The target is translation initiation factor 6 from a Nitrososphaeria archaeon.

Target sequence: MLSCGVRKIPANKLSESNVQLIDILGTPHIGLFATVNDEYILISQLVSANKIRILEEFLGVTAITTSVSGTHLIGPMVAMNSNGILLPSTTLDEEVDIIKKSVSDMNVDVLDCKLTALGNLIAANNRGAIASPEFGSAEIRKISDVLGVEVFKMTIASRSYVGSICLVTDRGGLIHVDASDEDLKRVEEVCHVSVVRSTVNDGMKYIRSGVLANSKGVLIGARTNGPELMTISRGLGL

Starting binder sequence: MRRRRSSSSEDSAKILADAIERYMQLVEKLKDSGESSSEKAAKIEQATKFIKSLLEKSGFKSDIEVFILRNIFDSFVEDLR

This is the structural model for those sequences.
Amino acid sequence: MLSCGVRKIPANKLSESNVQLIDILGTPHIGLFATVNDEYILISQLVSANKIRILEEFLGVTAITTSVSGTHLIGPMVAMNSNGILLPSTTLDEEVDIIKKSVSDMNVDVLDCKLTALGNLIAANNRGAIASPEFGSAEIRKISDVLGVEVFKMTIASRSYVGSICLVTDRGGLIHVDASDEDLKRVEEVCHVSVVRSTVNDGMKYIRSGVLANSKGVLIGARTNGPELMTISRGLGL
Amino acid sequence: MRRRRSSSSEDSAKILADAIERYMQLVEKLKDSGESSSEKAAKIEQATKFIKSLLEKSGFKSDIEVFILRNIFDSFVEDLR
């Protein structure tokens, strides 16, 4: 068996594509501790100021450091695009206040719902969103009002946690490797971007857990192999 | 005095992330398996109990933080029921 398998993308390719491998808090599961749009990154207070500055510069965003519902697993908890930030019912008043004071021209609101892991249940860009079929009509209207886009209920690969297995920007998208052609085309129609199937972090199917991306850059967990890196870069249009 | 950026807190974040990875991989394996619904449910419950115990041992002492982490894990399980 060869000792040298997947290799990193050459540095000149990375700088041309604005793609970088990174860890956050010592783990390649970077999408667990932050979420990002084209203007802001909402990120755990545990992350060092130096790392936060690197993230701000690479993604062209301003950091909002906080917790959500007393947890640092911000990615799973928050649904966000450039129009709005939707927070779970368990979000503390002080956390809502921090977020509201930190953003301009965005809706910031709480979803009154038993389902609290909103980032696992919703995938959105600025053109559309998909959401778990577990949401009722009232929740779908609230999601749509806050995120400023139409919301389509669907599963992906027969899984309801669509936000953990799909990531979309305004430039492209990634979806679970077992997504059907019908699933993939539906996300493309709703979010108005091309979508590719990939894993991250050397075979992890929960694609959003290993990626932080916007229209300006793509950060990918450092365990990611060369084929995954190239597929993810192509899929997010960078 | 409360510390938000100690090395101990970062170690706990890494342990939590690794536990979440193992849980997500179990869910994916069970989705692809031919096991019965009751066998899948038993394995999910066993894994959920393990992760809840690990969170308690890892120094997550806030009742709110433990509650929220359970809700995150439970969202992964809802589809298998």

All structures and binding outcomes here are computational predictions, and none comes from an experiment.

Round 1 tries R4N/R5N/V27M/N71V on the starting binder, and the variant ranks far lower. Binder R4 and R5 have no lasting contact to lose, while V27 only grazes target Y161 and Y206, and N71 grazes target T116 and A117. The variant cannot be placed reliably on the target, so its contacts offer no explanation.

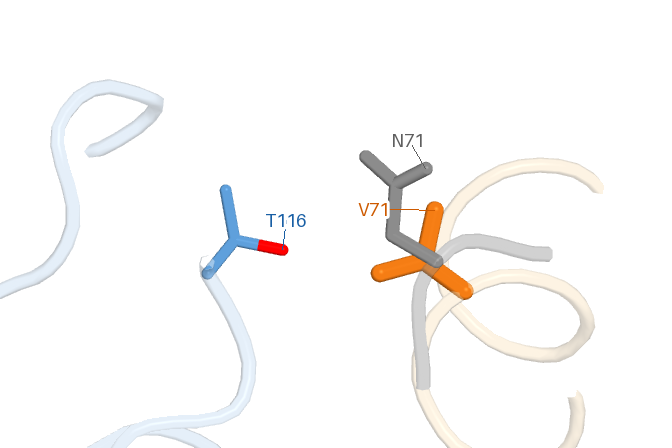
The binder's N71V mutation near target T116, with the old side chain in gray, the new one in orange and target residues in blue. Only one of the repeated predictions is pictured each time, with dashes for its possible hydrogen bonds; the text goes by what most predictions agree on, which may be fewer bonds.

Round 2 makes L16A, which is predicted to destabilize the complex. L16, on the binder's first helix, rests against target L73, and alanine is too short to reach it. This leucine pairing probably buries useful nonpolar surface.

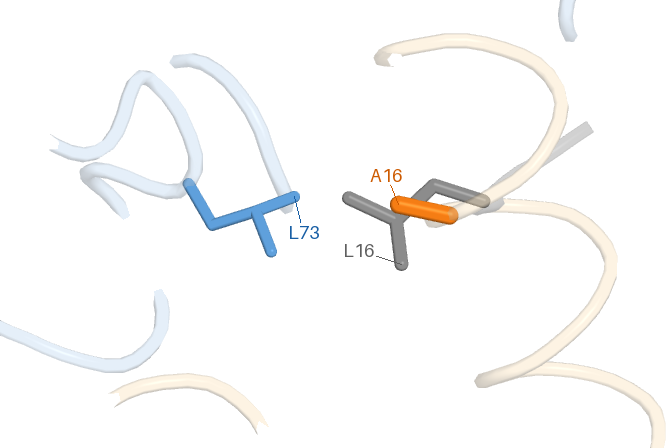
Binder L16A beside target L73.

With K14R in round 3, the ranking is essentially unchanged. The binder's lysine skims target L25 and G26, whereas arginine settles against G26. Elsewhere, binder D79 gains a hydrogen bond to target S160. These adjustments bring no clear benefit, so the starting sequence remains the best design so far.

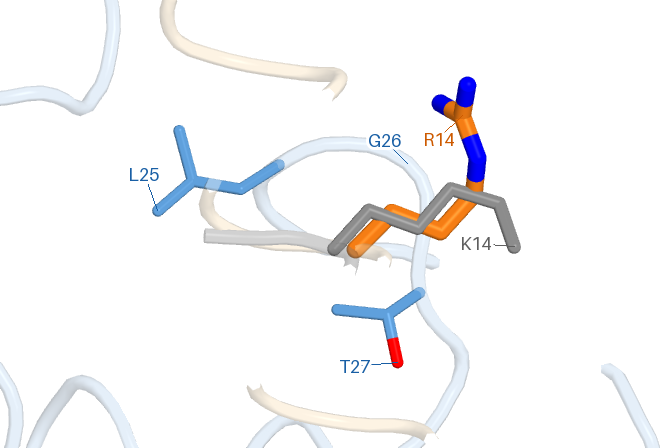
Binder K14R with target L25, G26 and T27.

Round 4 combines D32A/I64L/I68M/F76A and ranks lower. Alanine at binder position 32 gives up salt bridges to target R159 and K205. On the third helix, I68 lies against target S69, T71, M77 and T90, of which methionine keeps only M77. Binder F76 fits against target N120, Y161 and Y206, while alanine merely brushes Y161. Gains such as binder L64 reaching target S69 apparently cannot compensate, though no individual mutation can be blamed.

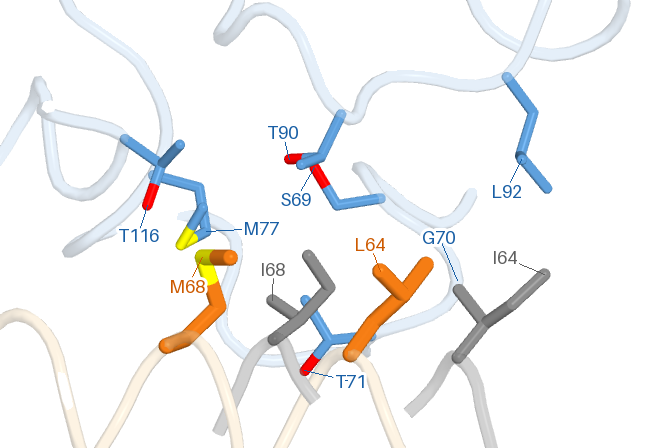
Binder I68M and I64L near target S69, T71, M77 and T90.

In round 5, L16M/E21L/K31E/I68R ranks much lower, with no dependable binding geometry. Besides altering the L16 contact, it removes binder E21's hydrogen bond to target H29 and its salt bridge to target R223. It also reverses the charge of K31, which bonds to the backbone of target S158, and puts a charge in place of the nonpolar I68. Any of these could contribute.

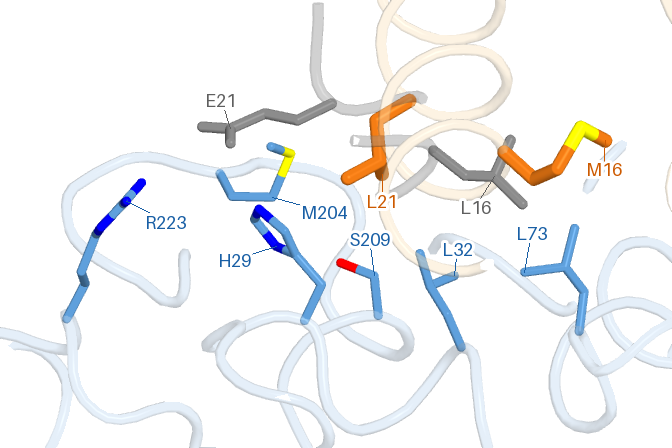
Binder E21L and L16M with target H29, L73, M204 and R223.

Round 6 introduces R4T/A13V/L16R/A17S, which is predicted to destabilize the complex severely. In the starting design, binder A13 nestles against target L25 and F33, and A17 against T27 and F33. A branched valine may crowd this patch, while serine and arginine bring polar groups to largely nonpolar contacts. Without a trustworthy model of the bound variant, these remain guesses.

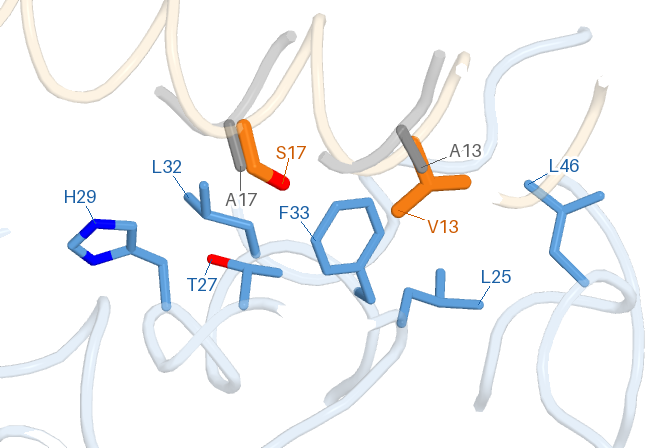
Binder A17S and A13V, overlaid on the earlier design's pose, near target L25, T27 and F33.

Round 7 brings E21I/D32E/V77S/E78R, and this variant ranks higher. Binder I21 gives up glutamate's polar bonds to target H29 and R223 but still lies against H29 and M204, where a nonpolar side chain may be cheaper to bury. Binder E32 keeps the salt bridge to target K205, loses the one to R159 and stays near the like-charged D178. Position 77 makes no lasting contact before or after.

The clearest chemical change is at binder position 78, where a glutamate close to target E134 becomes an arginine that forms a salt bridge with it. Turning repulsion into attraction is a plausible source of the gain, but the mutations are not tested separately. All four carry forward in the best design so far.

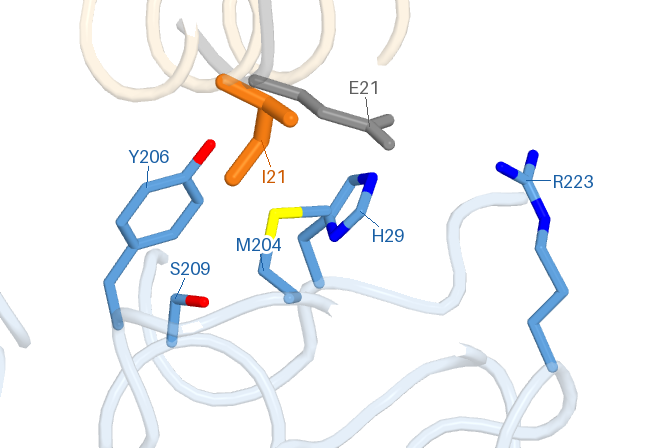
Binder E21I with target H29, M204 and R223.

Built on that design, K14R/M24Q/Q25P/F76L ranks far lower in round 8 and yields no credible bound structure. Before the change, binder K14 touches target G26, M24 touches Y206, Q25 touches M204, and F76 meets N120, Y161 and S164. K14R was harmless earlier, so it is an unlikely cause. Proline lacks the backbone hydrogen that a helix needs and may distort the first helix, while leucine removes the aromatic ring at 76.

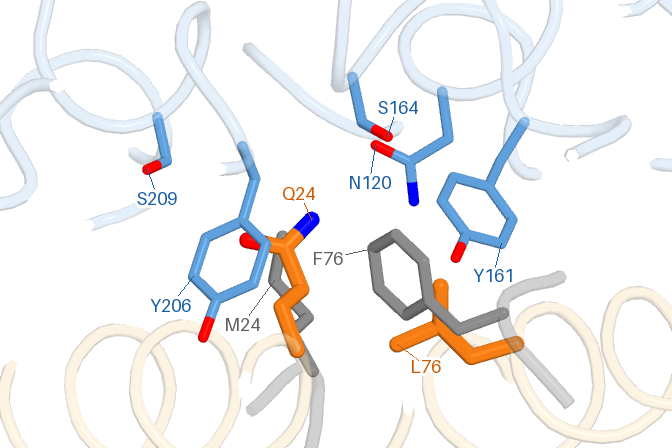
Binder F76L and M24Q, superimposed on the earlier design's pose, with target N120, Y161, Y206 and S209.

S9G, in round 9, leaves the ranking about where it was. Serine and glycine at this early position in the binder's first helix both make only glancing contact with target L46, so the side chain seems to matter little. Binder K31 loses its bond to the backbone of target S158 without evident cost. The mutation is not kept.

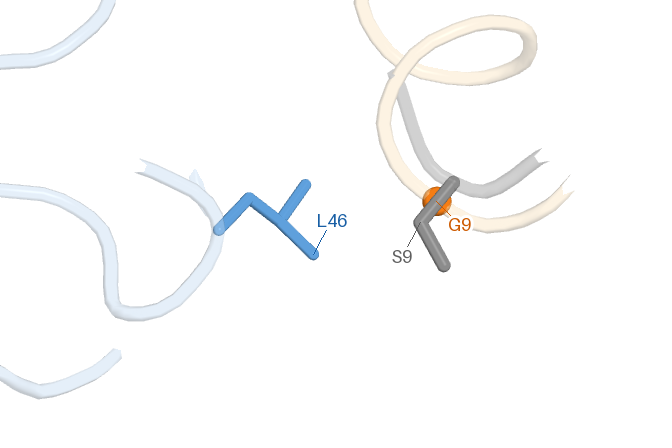
Binder S9G next to target L46.

Round 10 tests E10D/E28A/K31Y/F76N, and a large destabilization of the complex is predicted. Binder E28 sits in a polar network, forming a salt bridge with target R159 and hydrogen bonds with Y161 and H176, none of which an alanine side chain can supply. Shortening binder E10 may break its bond to the backbone of target G26, and both K31's charge and F76's ring disappear. The variant's placement is too uncertain to show which loss matters.

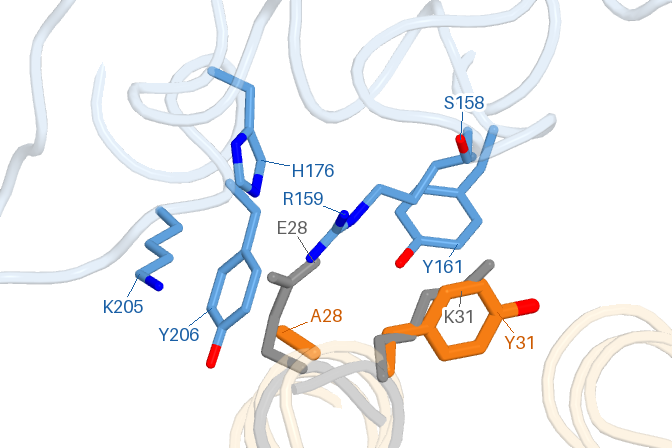
Binder E28A and K31Y, laid onto the earlier design's pose, near target S158, R159, Y161 and H176.

For round 11, the mutations are K14I/I20W/S75L/R78H, and the design ranks far lower. Binder I20 touches target L32 and L73, but tryptophan keeps only L32. Leucine at 75 trades serine's hydrogen bond to target N120 for contact with L121 and Y161. Histidine at 78 reduces the salt bridge with target E134 to a hydrogen bond and close contact, and I14 touches target L25 instead of G26. The whole binder shifts, loosening A13 from target L25 and I68 from target T90, perhaps because the added bulk does not fit.

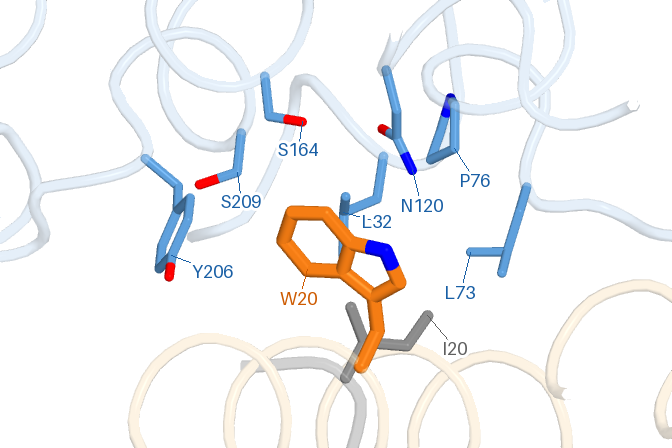
Binder I20W with target L32, L73 and P76.

Round 12 makes S75E alone, and it ranks lower. The binder's serine hydrogen-bonds to target N120, whereas the longer glutamate reaches L115 and bonds to the backbone of T116 and A117. Meanwhile, binder I72 loses its hold on target L73, P76 and M77. The new polar bonds seem to come at the expense of nonpolar packing one helical turn away. Together with S75L, this suggests that a small side chain fits best here.

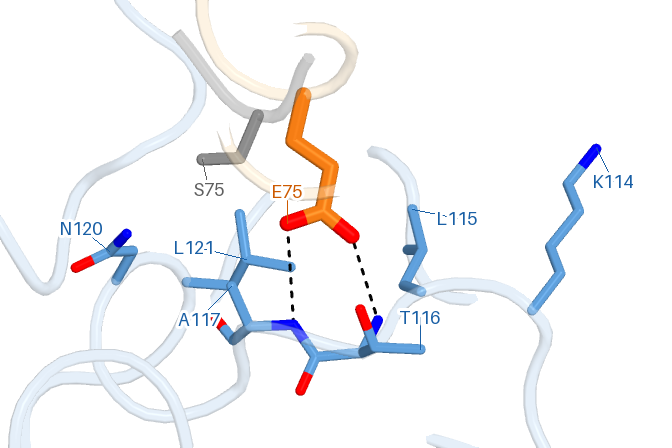
Binder S75E near target L115, T116, A117 and N120.

The round 13 set, E10K/D18M/I20F/F76Y, is predicted to destabilize the complex. Binder K10 stays against target L25 but loses the bond to the G26 backbone, and position 18 remains out of contact. Binder F20 touches target L32 and P76 but, like tryptophan, misses L73. Tyrosine at 76 keeps phenylalanine's contacts and adds a hydrogen bond to target N120, while binder N71 loses one to target T116. The losses may outweigh that gain, so tyrosine itself is not shown to be harmful.

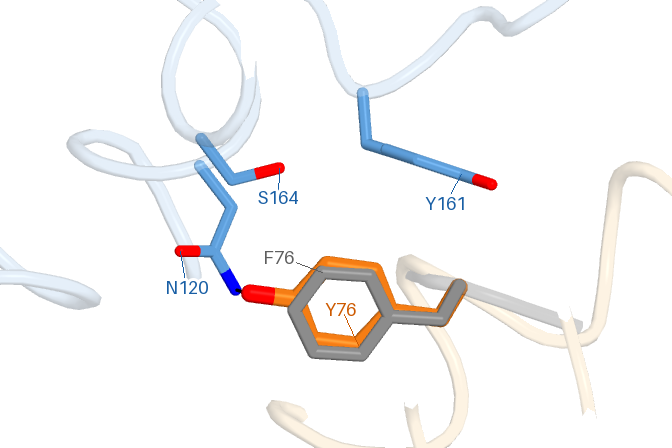
Binder F76Y with target N120, Y161 and S164.

Q25R makes no appreciable difference to the ranking in round 14. Glutamine and arginine both lean against target M204, probably through their carbon stems, and the added charge finds no partner. Binder E28 regains a hydrogen bond to target Y206, but the mutation is not carried forward.

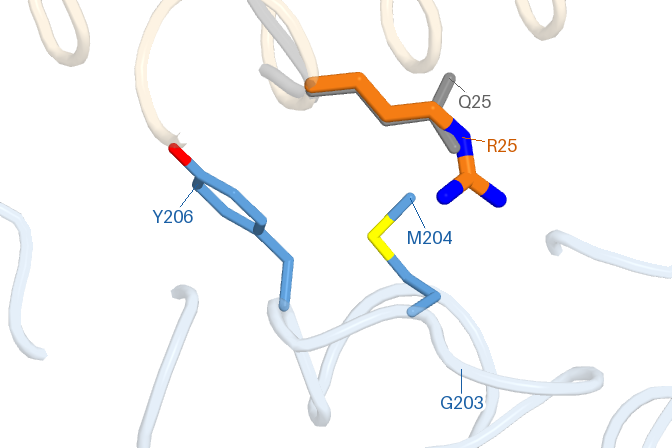
Binder Q25R near target G203, M204 and Y206.

Round 15 tries M24Q by itself, and it is predicted to stabilize the complex. Like methionine, the binder's glutamine rests against target Y206, but its amide also hydrogen-bonds to target S209. One turn along the helix, binder E28 gains a salt bridge to target K205 and a hydrogen bond to Y206, while V27 slips away from target Y161 and D79 sits less snugly against target S160. Glutamine probably helps by keeping similar length while satisfying a nearby polar group. The mutation is kept, and its success suggests that round 8 failed because of the accompanying changes.

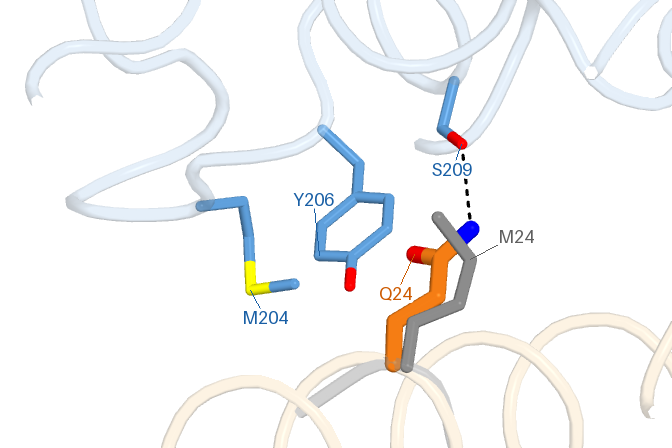
Binder M24Q with target M204, Y206 and S209.

The best design overall carries E21I/M24Q/D32E/V77S/E78R. It ranks far higher than the start, and its interface is predicted with confidence.

Final binder sequence: MRRRRSSSSEDSAKILADAIIRYQQLVEKLKESGESSSEKAAKIEQATKFIKSLLEKSGFKSDIEVFILRNIFDSFSRDLR

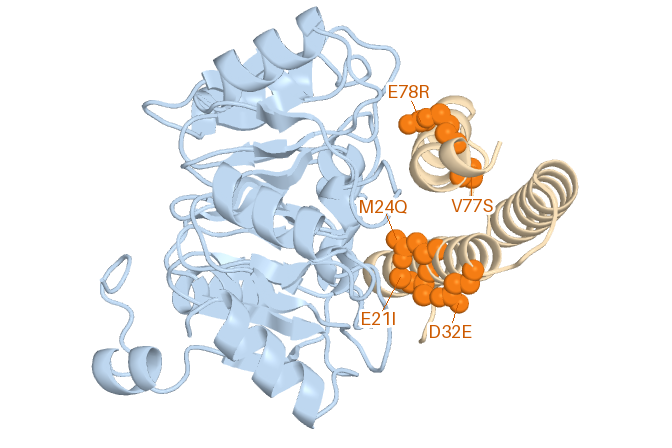
The final complex, with the target in pale blue, the binder in pale orange and side chains that differ from the start as orange spheres.

Against this target, the predictions favor a closely fitted nonpolar surface on the binder's first and third helices. Small residues at 13 and 17 face target F33, while aliphatic L16, I20 and I72 gather around target L73. Binder I68 covers target M77 and T90, and an aromatic ring at 76 meets target Y161 and Y206. Of these, only L16 is tested alone, so the rest are inferred from contacts and combined mutations.

Around that surface, the models favor polar side chains with well-placed partners: glutamine at 24 for target S209, serine at 75 for target N120, and acidic residues at 28 and 32 for target R159 and K205. Arginine at 78, opposite target E134, and isoleucine at 21, against target H29 and M204, are supported as part of a group. Positions 9, 14 and 25 tolerate the single mutations tried, without benefit.

The predictions argue against trimming L16 or enlarging S75 and, less directly, against large rings at 20, charges at 16 or 68, proline within the first helix, and losing the acid at 28 or the ring at 76. They favor new hydrogen bonds when the nonpolar core stays intact.